# Substitutions in a minibinder against a scavenger receptor cysteine-rich protein

The target was scavenger receptor cysteine-rich domain-containing group B protein-like, from Eumetazoa.

Target sequence: MLWSMQLFLLLGSITVTRGIRLINGDSCSGRVEVLYNGIWGTVCDDGWDLTDAAVVCREIGCGNVIEAKSEAYFGQGSGQIWMDDINCAGTESSLMNCRTPGWGTHNCGHHEDAGVICNCESKQS

Starting binder sequence: PPSPAEQQAQELRRQRFDKLLPKFLPIRQELRENGGSLSAEDRRFLRRFQRNLARNIQQVIAKMSAAELAKVVRDSPQLPLFAEYMRENPHQ

This is the structural model for those sequences.
Amino acid sequence: MLWSMQLFLLLGSITVTRGIRLINGDSCSGRVEVLYNGIWGTVCDDGWDLTDAAVVCREIGCGNVIEAKSEAYFGQGSGQIWMDDINCAGTESSLMNCRTPGWGTHNCGHHEDAGVICNCESKQS
Amino acid sequence: PPSPAEQQAQELRRQRFDKLLPKFLPIRQELRENGGSLSAEDRRFLRRFQRNLARNIQQVIAKMSAAELAKVVRDSPQLPLFAEYMRENPHQ
């Protein structure tokens, strides 16, 4: 009992807050935005592919990916561009866990904001 | 003469091309020169990223007029290295 509480408190003191949202589409499509350091920002489309987009679709509970969209297909965001050159393996539980050069490291403009189209009807993974 | 909207579209296409080619070329060079010393996982990820950047570049080029492309060819001395990649990897 007591040692279990201490282990739980130690593990519970390290919490990673995750946030992802889709904008200007519907519940399962849109511009991908990620919450980092309390600020929503966009993802640049350099090298953006179906493997990366599939991680997003799964993370938000929208089934399988249909399309990975580029060049601000769902409109330009504003403010921070948080991720660029994302290189997901496809197995990550969150886009934020994928390989990337670093938060806020990019050479992009918002005319290059990445998006997804997911298949909400295909909930089976 | 192109419309203001088309002129802006040309400027954005050029900016995107000028950003993408310098990202692509070092990856291609790394894979060609040092691919055997990379882990299998890293080699697979770099090959995928190389293919994705090449697709991004080809999509930009496909939207260019002949005049736009001629300017890009004149201004980009390393473009033949990308063209070589595309010949080696048809149907990207």
């Amino acid at each position: 009992m007591l040692w279990s509480m201490q282990l739980f408190l130690l593990l519970g003191s390290i919490t990673v807050t995750r946030g992802i949202r889709l904008i200007n589409g519907d519940s399962c499509s849109g511009r991908v935005e990620v919450l980092y350091n309390g600020i929503w920002g966009t993802v640049c489309d350099d090298g953006w592919d179906l493997t990366d987009a599939a991680v997003v679709c799964r993370e938000i509970g929208c089934g399988n990916v249909i399309e990975a969209k580029s060049e601000a297909y769902f409109g330009q965001g504003s403010g921070q561009i948080w991720m660029d050159d994302i290189n997901c393996a496809g197995t990550e539980s969150s886009l934020m866990n994928c390989r990337t050069p670093g938060w806020g490291t990019h050479n992009c403009g918002h005319h290059e904001d990445a998006g997804v189209i997911c298949n909400c009807e295909s909930k089976q993974s | 003469p192109p419309s203001p909207a088309e002129q802006q579209a040309q400027e954005l296409r050029r900016q995107r091309f000028d950003k993408l080619l310098p990202k692509f070329l070092p990856i291609r060079q790394e894979l060609r020169e040092n691919g055997g010393s990379l882990s299998a996982e890293d080699r697979r990820f770099l090959r995928r990223f190389q293919r994705n950047l090449a697709r991004n570049i080809q999509q930009v080029i496909a939207k260019m007029s002949a005049a736009e492309l001629a300017k890009v060819v004149r201004d980009s001395p390393q473009l033949p290295l990308f063209a070589e990649y595309m010949r080696e990897n048809p149907h990207q």

All structures and outcomes described here were computed, not measured.

## Candidate 1

Valine went in place of Lys23 in helix 1 of the starting binder, a baseline too uncertainly docked to assign contacts. The prediction classed the substitution as affinity-reducing. The variant could not be placed reliably either, leaving no structural explanation.

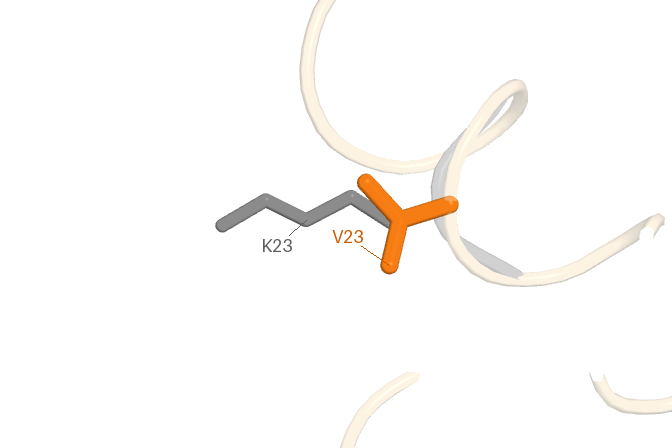
Valine (orange) in place of Lys23 (gray), with the old binder overlaid on the new pose and no target residue (otherwise blue) near enough to draw. Here and below, any dashes link polar atoms that lie close in one sampled model; some don't hold up in repeat predictions, and the text doesn't count them.

## Candidate 2

Phenylalanine went in place of Asn56 in binder helix 2, whose partners were likewise unknown. Carrying it, the binder was predicted to bind worse than the baseline. The docking remained unsettled and offered no reason.

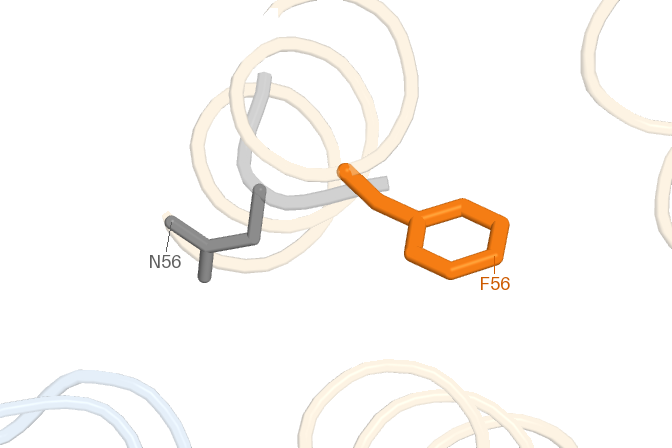
Phenylalanine in place of Asn56, with the old binder overlaid on the new pose and no target residue nearby.

## Candidate 3

Glutamine was tried in place of the same Asn56. This improved predicted binding and became the baseline. The binder now adopted a credible pose, with Gln56 hydrogen-bonding to the backbone of target Asp45 and Gly47 and resting against Asp46. Probably the extra methylene brought the amide within reach of that loop, offering bonds that phenylalanine could not make.

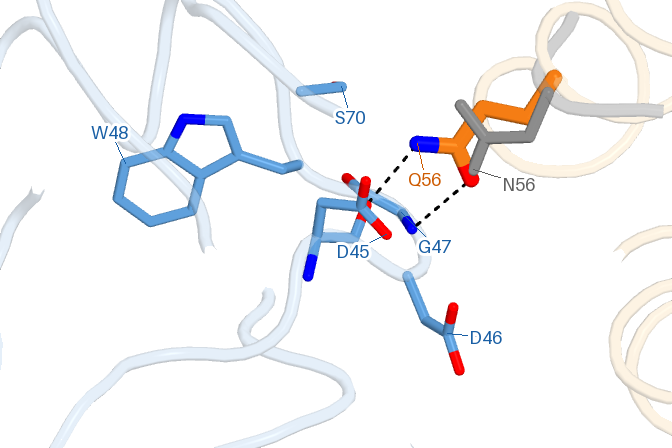
Glutamine in place of Asn56, with target Asp45, Asp46, Gly47, Trp48 and Ser70.

## Candidate 4

Tyrosine went in place of Arg48 in binder helix 2. The arginine had formed a salt bridge with target Asp49, lain against Thr51, and hydrogen-bonded to Asn87 and the Cys88 backbone. Predicted affinity fell sharply. No reliable pose remained, plausibly because a neutral ring could not replace the charge pairing.

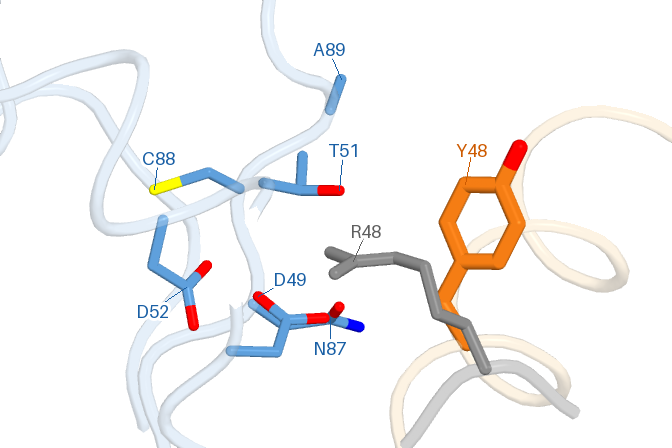
Tyrosine in place of Arg48, with target Asp49, Thr51, Asp52, Asn87 and Cys88.

## Candidate 5

Lysine went in place of Arg48, the partner of target Asp49. In the model this seemed highly favorable to binding, and it joined the baseline. Lys48 bridged both Asp49 and Asp52 of the target and kept the Thr51 and Asn87 contacts, though not the Cys88 bond. Binder Phe45 also gained contact with target Cys88, and binder Phe49 with target Asp46. The more compact cation may have suited the paired carboxylates and let helix 2 settle closer.

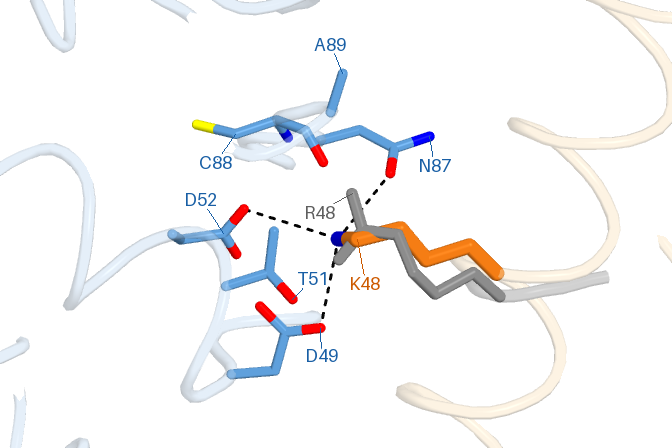
Lysine in place of Arg48, with target Asp49, Thr51, Asp52, Asn87 and Cys88.

## Candidate 6

Glutamate went in place of Gln15, which only grazed target His111 from binder helix 1. The variant was predicted to lose much affinity. Glu15 grazed His111 just as lightly, so the contacts did not explain the loss. Longer-range repulsion from this acidic target surface was one possibility.

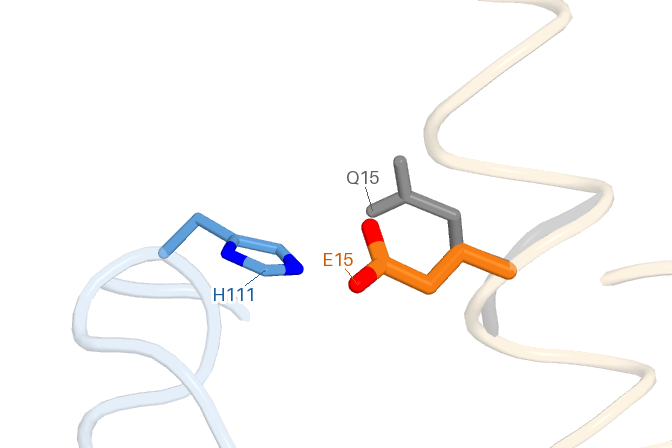
Glutamate in place of Gln15, with target His111.

## Candidate 7

Tyrosine went in place of Phe49, whose ring projected from binder helix 2 onto target Asp46, Gly47, Asp85 and Asn87. The computed classification was strongly affinity-reducing. Tyr49 gained a hydrogen bond to Asp85 but lost the packing against Asp46 and Asn87. Accommodating the hydroxyl probably shifted the ring, costing more than the new bond returned.

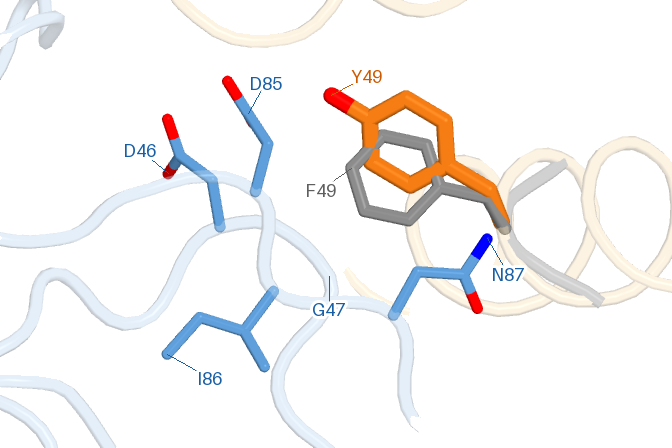
Tyrosine in place of Phe49, with target Asp46, Gly47, Asp85, Ile86 and Asn87.

## Candidate 8

This candidate combined glutamate in place of Gln15, beside target His111, with tyrosine in place of Phe49, which covered target Asp46, Gly47, Asp85 and Asn87. Carrying both, the binder was expected to bind far worse than the baseline. Each new residue made the same contacts as it had alone, and binder Phe45 also parted from target Cys88. Neither substitution rescued the other.

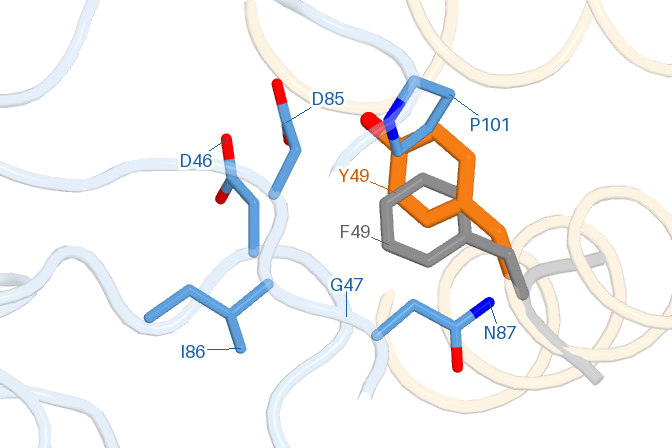
Tyrosine in place of Phe49, with target Asp46, Gly47, Asp85, Asn87 and Pro101.

## Candidate 9

Arginine went in place of Glu41, which had formed a salt bridge from binder helix 2 to target Arg99. This weakened predicted binding. The two arginines now lay close together, presumably turning attraction into repulsion at a basic spot on a largely acidic surface.

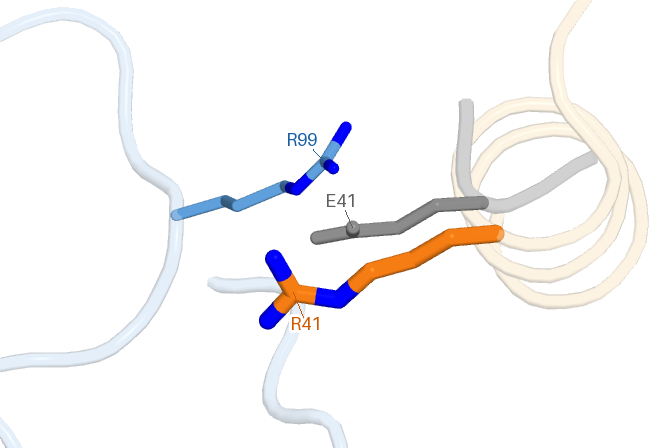
Arginine in place of Glu41, with target Arg99.

## Candidate 10

Valine went in place of Leu53 in binder helix 2, which had brushed target Asp46 and Gly47. Predicted affinity went down. Val53 retained only a faint contact with Gly47. Shorter reach or valine's lower helix propensity could have contributed, though such marginal contacts settled little.

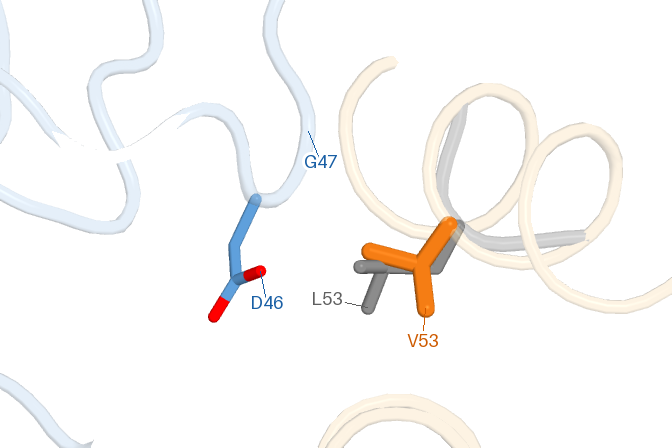
Valine in place of Leu53, with target Asp46 and Gly47.

## Candidate 11

The binder received arginine in place of Gln29 in helix 1 and tyrosine in place of Leu81 in helix 4, neither a consistent contact site. Together they seemed inconsequential for predicted binding, and the baseline stood. The new side chains found no lasting target partners either, which probably explained the indifference.

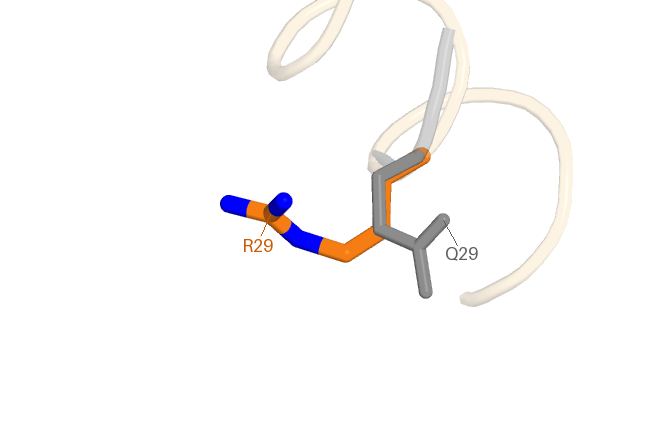
Arginine in place of Gln29, with no target residue near enough to draw.

## Candidate 12

Lysine went in place of Glu41, the binder's salt-bridge partner for target Arg99. The variant was expected to lose affinity. Like arginine before it, lysine put a positive charge beside Arg99, suggesting that charge mattered here more than shape.

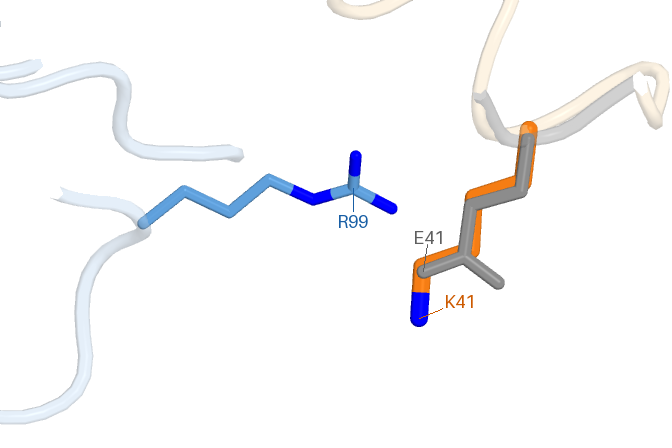
Lysine in place of Glu41, with target Arg99.

## Candidate 13

Histidine went in place of Lys19 in binder helix 1. The lysine had formed salt bridges with target Asp46 and Glu112 and leaned on Asn107 and Glu112. The prediction classed this as strongly affinity-reducing.

His19 touched target Asp46, Asn107, Cys108 and Glu112, but hydrogen bonds replaced the salt bridges. Binder Leu20 and Lys23 lost their packing against target Asp46 and Asp85, respectively, and binder Glu41 lost its bridge to target Arg99. A shorter, mostly neutral side chain apparently unsettled the wider interface.

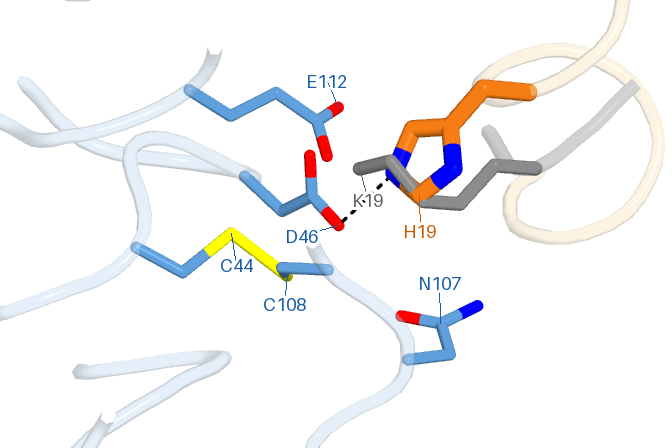
Histidine in place of Lys19, with target Cys44, Asp46, Asn107, Cys108 and Glu112.

## Candidate 14

Histidine went in place of Leu20, which lay against target Asp46 from binder helix 1, and alanine in place of Gln56, which bonded to the backbone of target Asp45 and Gly47. With both, the binder was predicted to bind far worse than the baseline, and its docking became uncertain. Losing the glutamine's hydrogen bonds was a plausible cause, but neither substitution was tested alone.

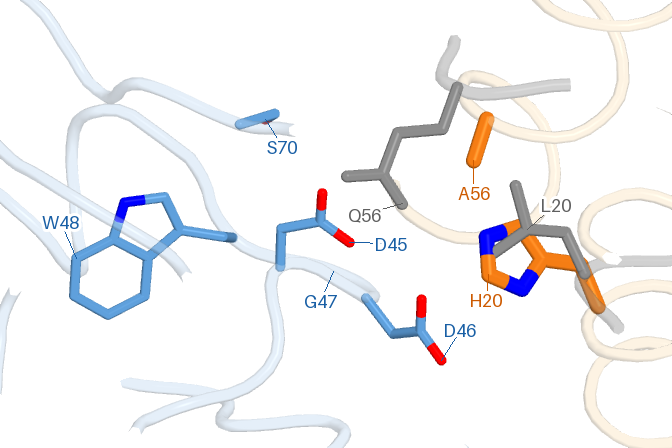
Alanine in place of Gln56 and histidine in place of Leu20, with target Asp45, Asp46, Gly47, Trp48 and Ser70.

## Candidate 15

Alanine went in place of Leu53, the binder residue skimming target Asp46 and Gly47. This greatly weakened modelled binding and left no dependable pose. Those light contacts hardly accounted for the loss. Since alanine fared worse than valine, leucine's bulk may have supported the binder's own packing near the interface.

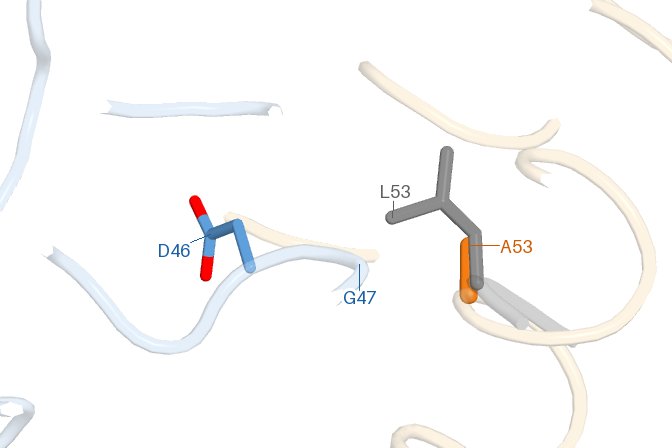
Alanine in place of Leu53, with target Asp46 and Gly47.

## Candidate 16

The binder received glutamine in place of Pro22 in helix 1 and threonine in place of Val60 in helix 2, neither of which had steadily touched the target. Predicted affinity went up, and both entered the baseline.

The contacts did not explain the gain: neither new residue engaged the target consistently, and binder Lys19 and Leu20 lost packing against target Glu112 and Asp46, respectively. Removing a proline might have regularized helix 1, but the two substitutions' effects could not be separated.

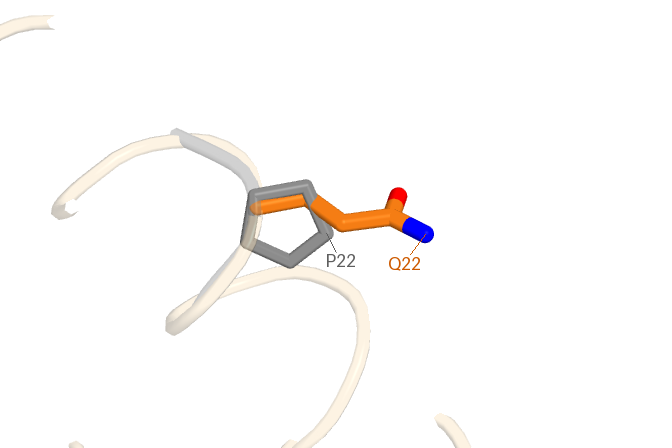
Glutamine in place of Pro22, with no target residue near enough to draw.

## Candidate 17

Phenylalanine went in place of Lys23 and tyrosine in place of Lys63. In the baseline, binder Lys23 formed salt bridges with target Asp46, Asp84 and Asp85 and a hydrogen bond with Asn107, while Lys63 in binder helix 2 paired with target Glu71. The combination seemed highly unfavorable to predicted binding. No trustworthy pose survived, probably because neutral rings could not sustain those charge pairs, although each substitution's share was unknown.

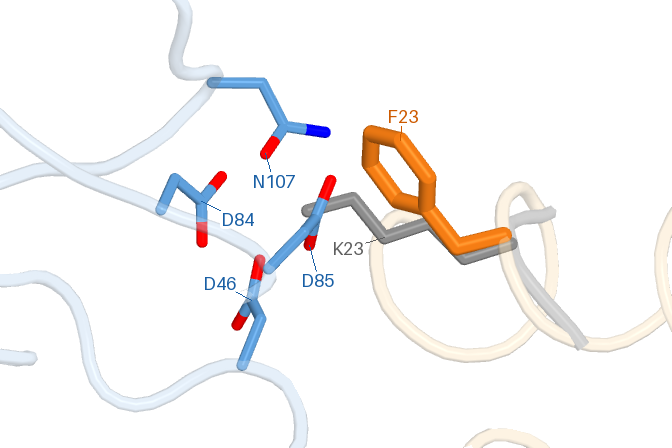
Phenylalanine in place of Lys23, overlaid on the earlier design's pose, with target Asp46, Asp84, Asp85 and Asn107.

## Candidate 18

Asparagine alone went in place of Lys23, which sat among target Asp46, Asp84 and Asp85. The variant was predicted to lose much affinity and could not be docked with confidence. A short, neutral amide presumably lacked both the reach and the charge for that cluster.

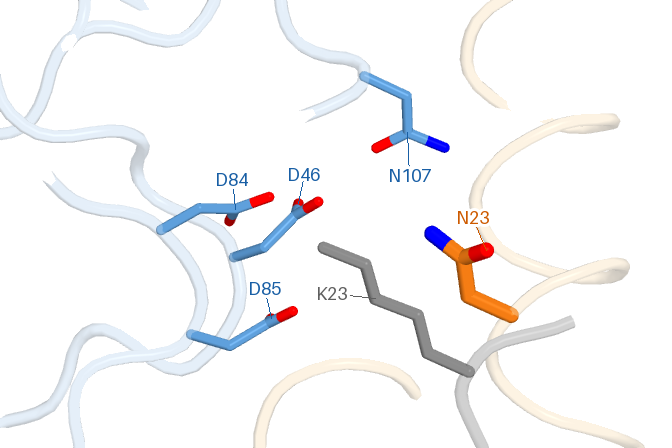
Asparagine in place of Lys23, with target Asp46, Asp84, Asp85 and Asn107.

## The final design and what the predictions favored

Candidate 16 was best overall, with a confidently modelled interface and far better predicted binding than the start. It carried glutamine in place of Pro22, lysine in place of Arg48, glutamine in place of Asn56 and threonine in place of Val60.

Final binder sequence: PPSPAEQQAQELRRQRFDKLLQKFLPIRQELRENGGSLSAEDRRFLRKFQRNLARQIQQTIAKMSAAELAKVVRDSPQLPLFAEYMRENPHQ

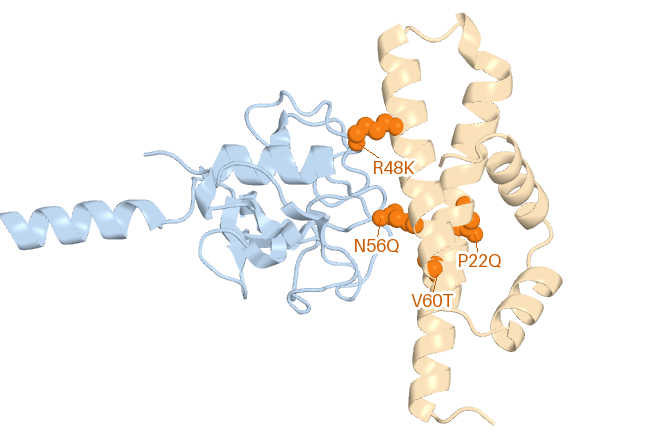
The final complex, with the target pale blue, the binder pale orange and side chains differing from the start as orange spheres.

The predictions favored long, positive side chains aimed at the target's carboxylates: binder Lys19 at Asp46 and Glu112, Lys23 at Asp46, Asp84 and Asp85, and Lys48, in preference to arginine, at Asp49 and Asp52. Binder Arg16 and Lys63 added salt bridges, though neither was varied alone. Target Arg99 called for the opposite charge, supplied by binder Glu41 and the untested Asp42.

Along binder helix 2, the models preferred glutamine at 56 to reach the target backbone, phenylalanine at 49 to lie across its loops, and leucine at 53. Binder Phe45, never varied, packed against target Asn87 through Ala89 and Arg99. The predictions argued against neutralizing the interface lysines, placing a cation at binder position 41 or glutamate at 15, adding a hydroxyl to Phe49, or shrinking Leu53.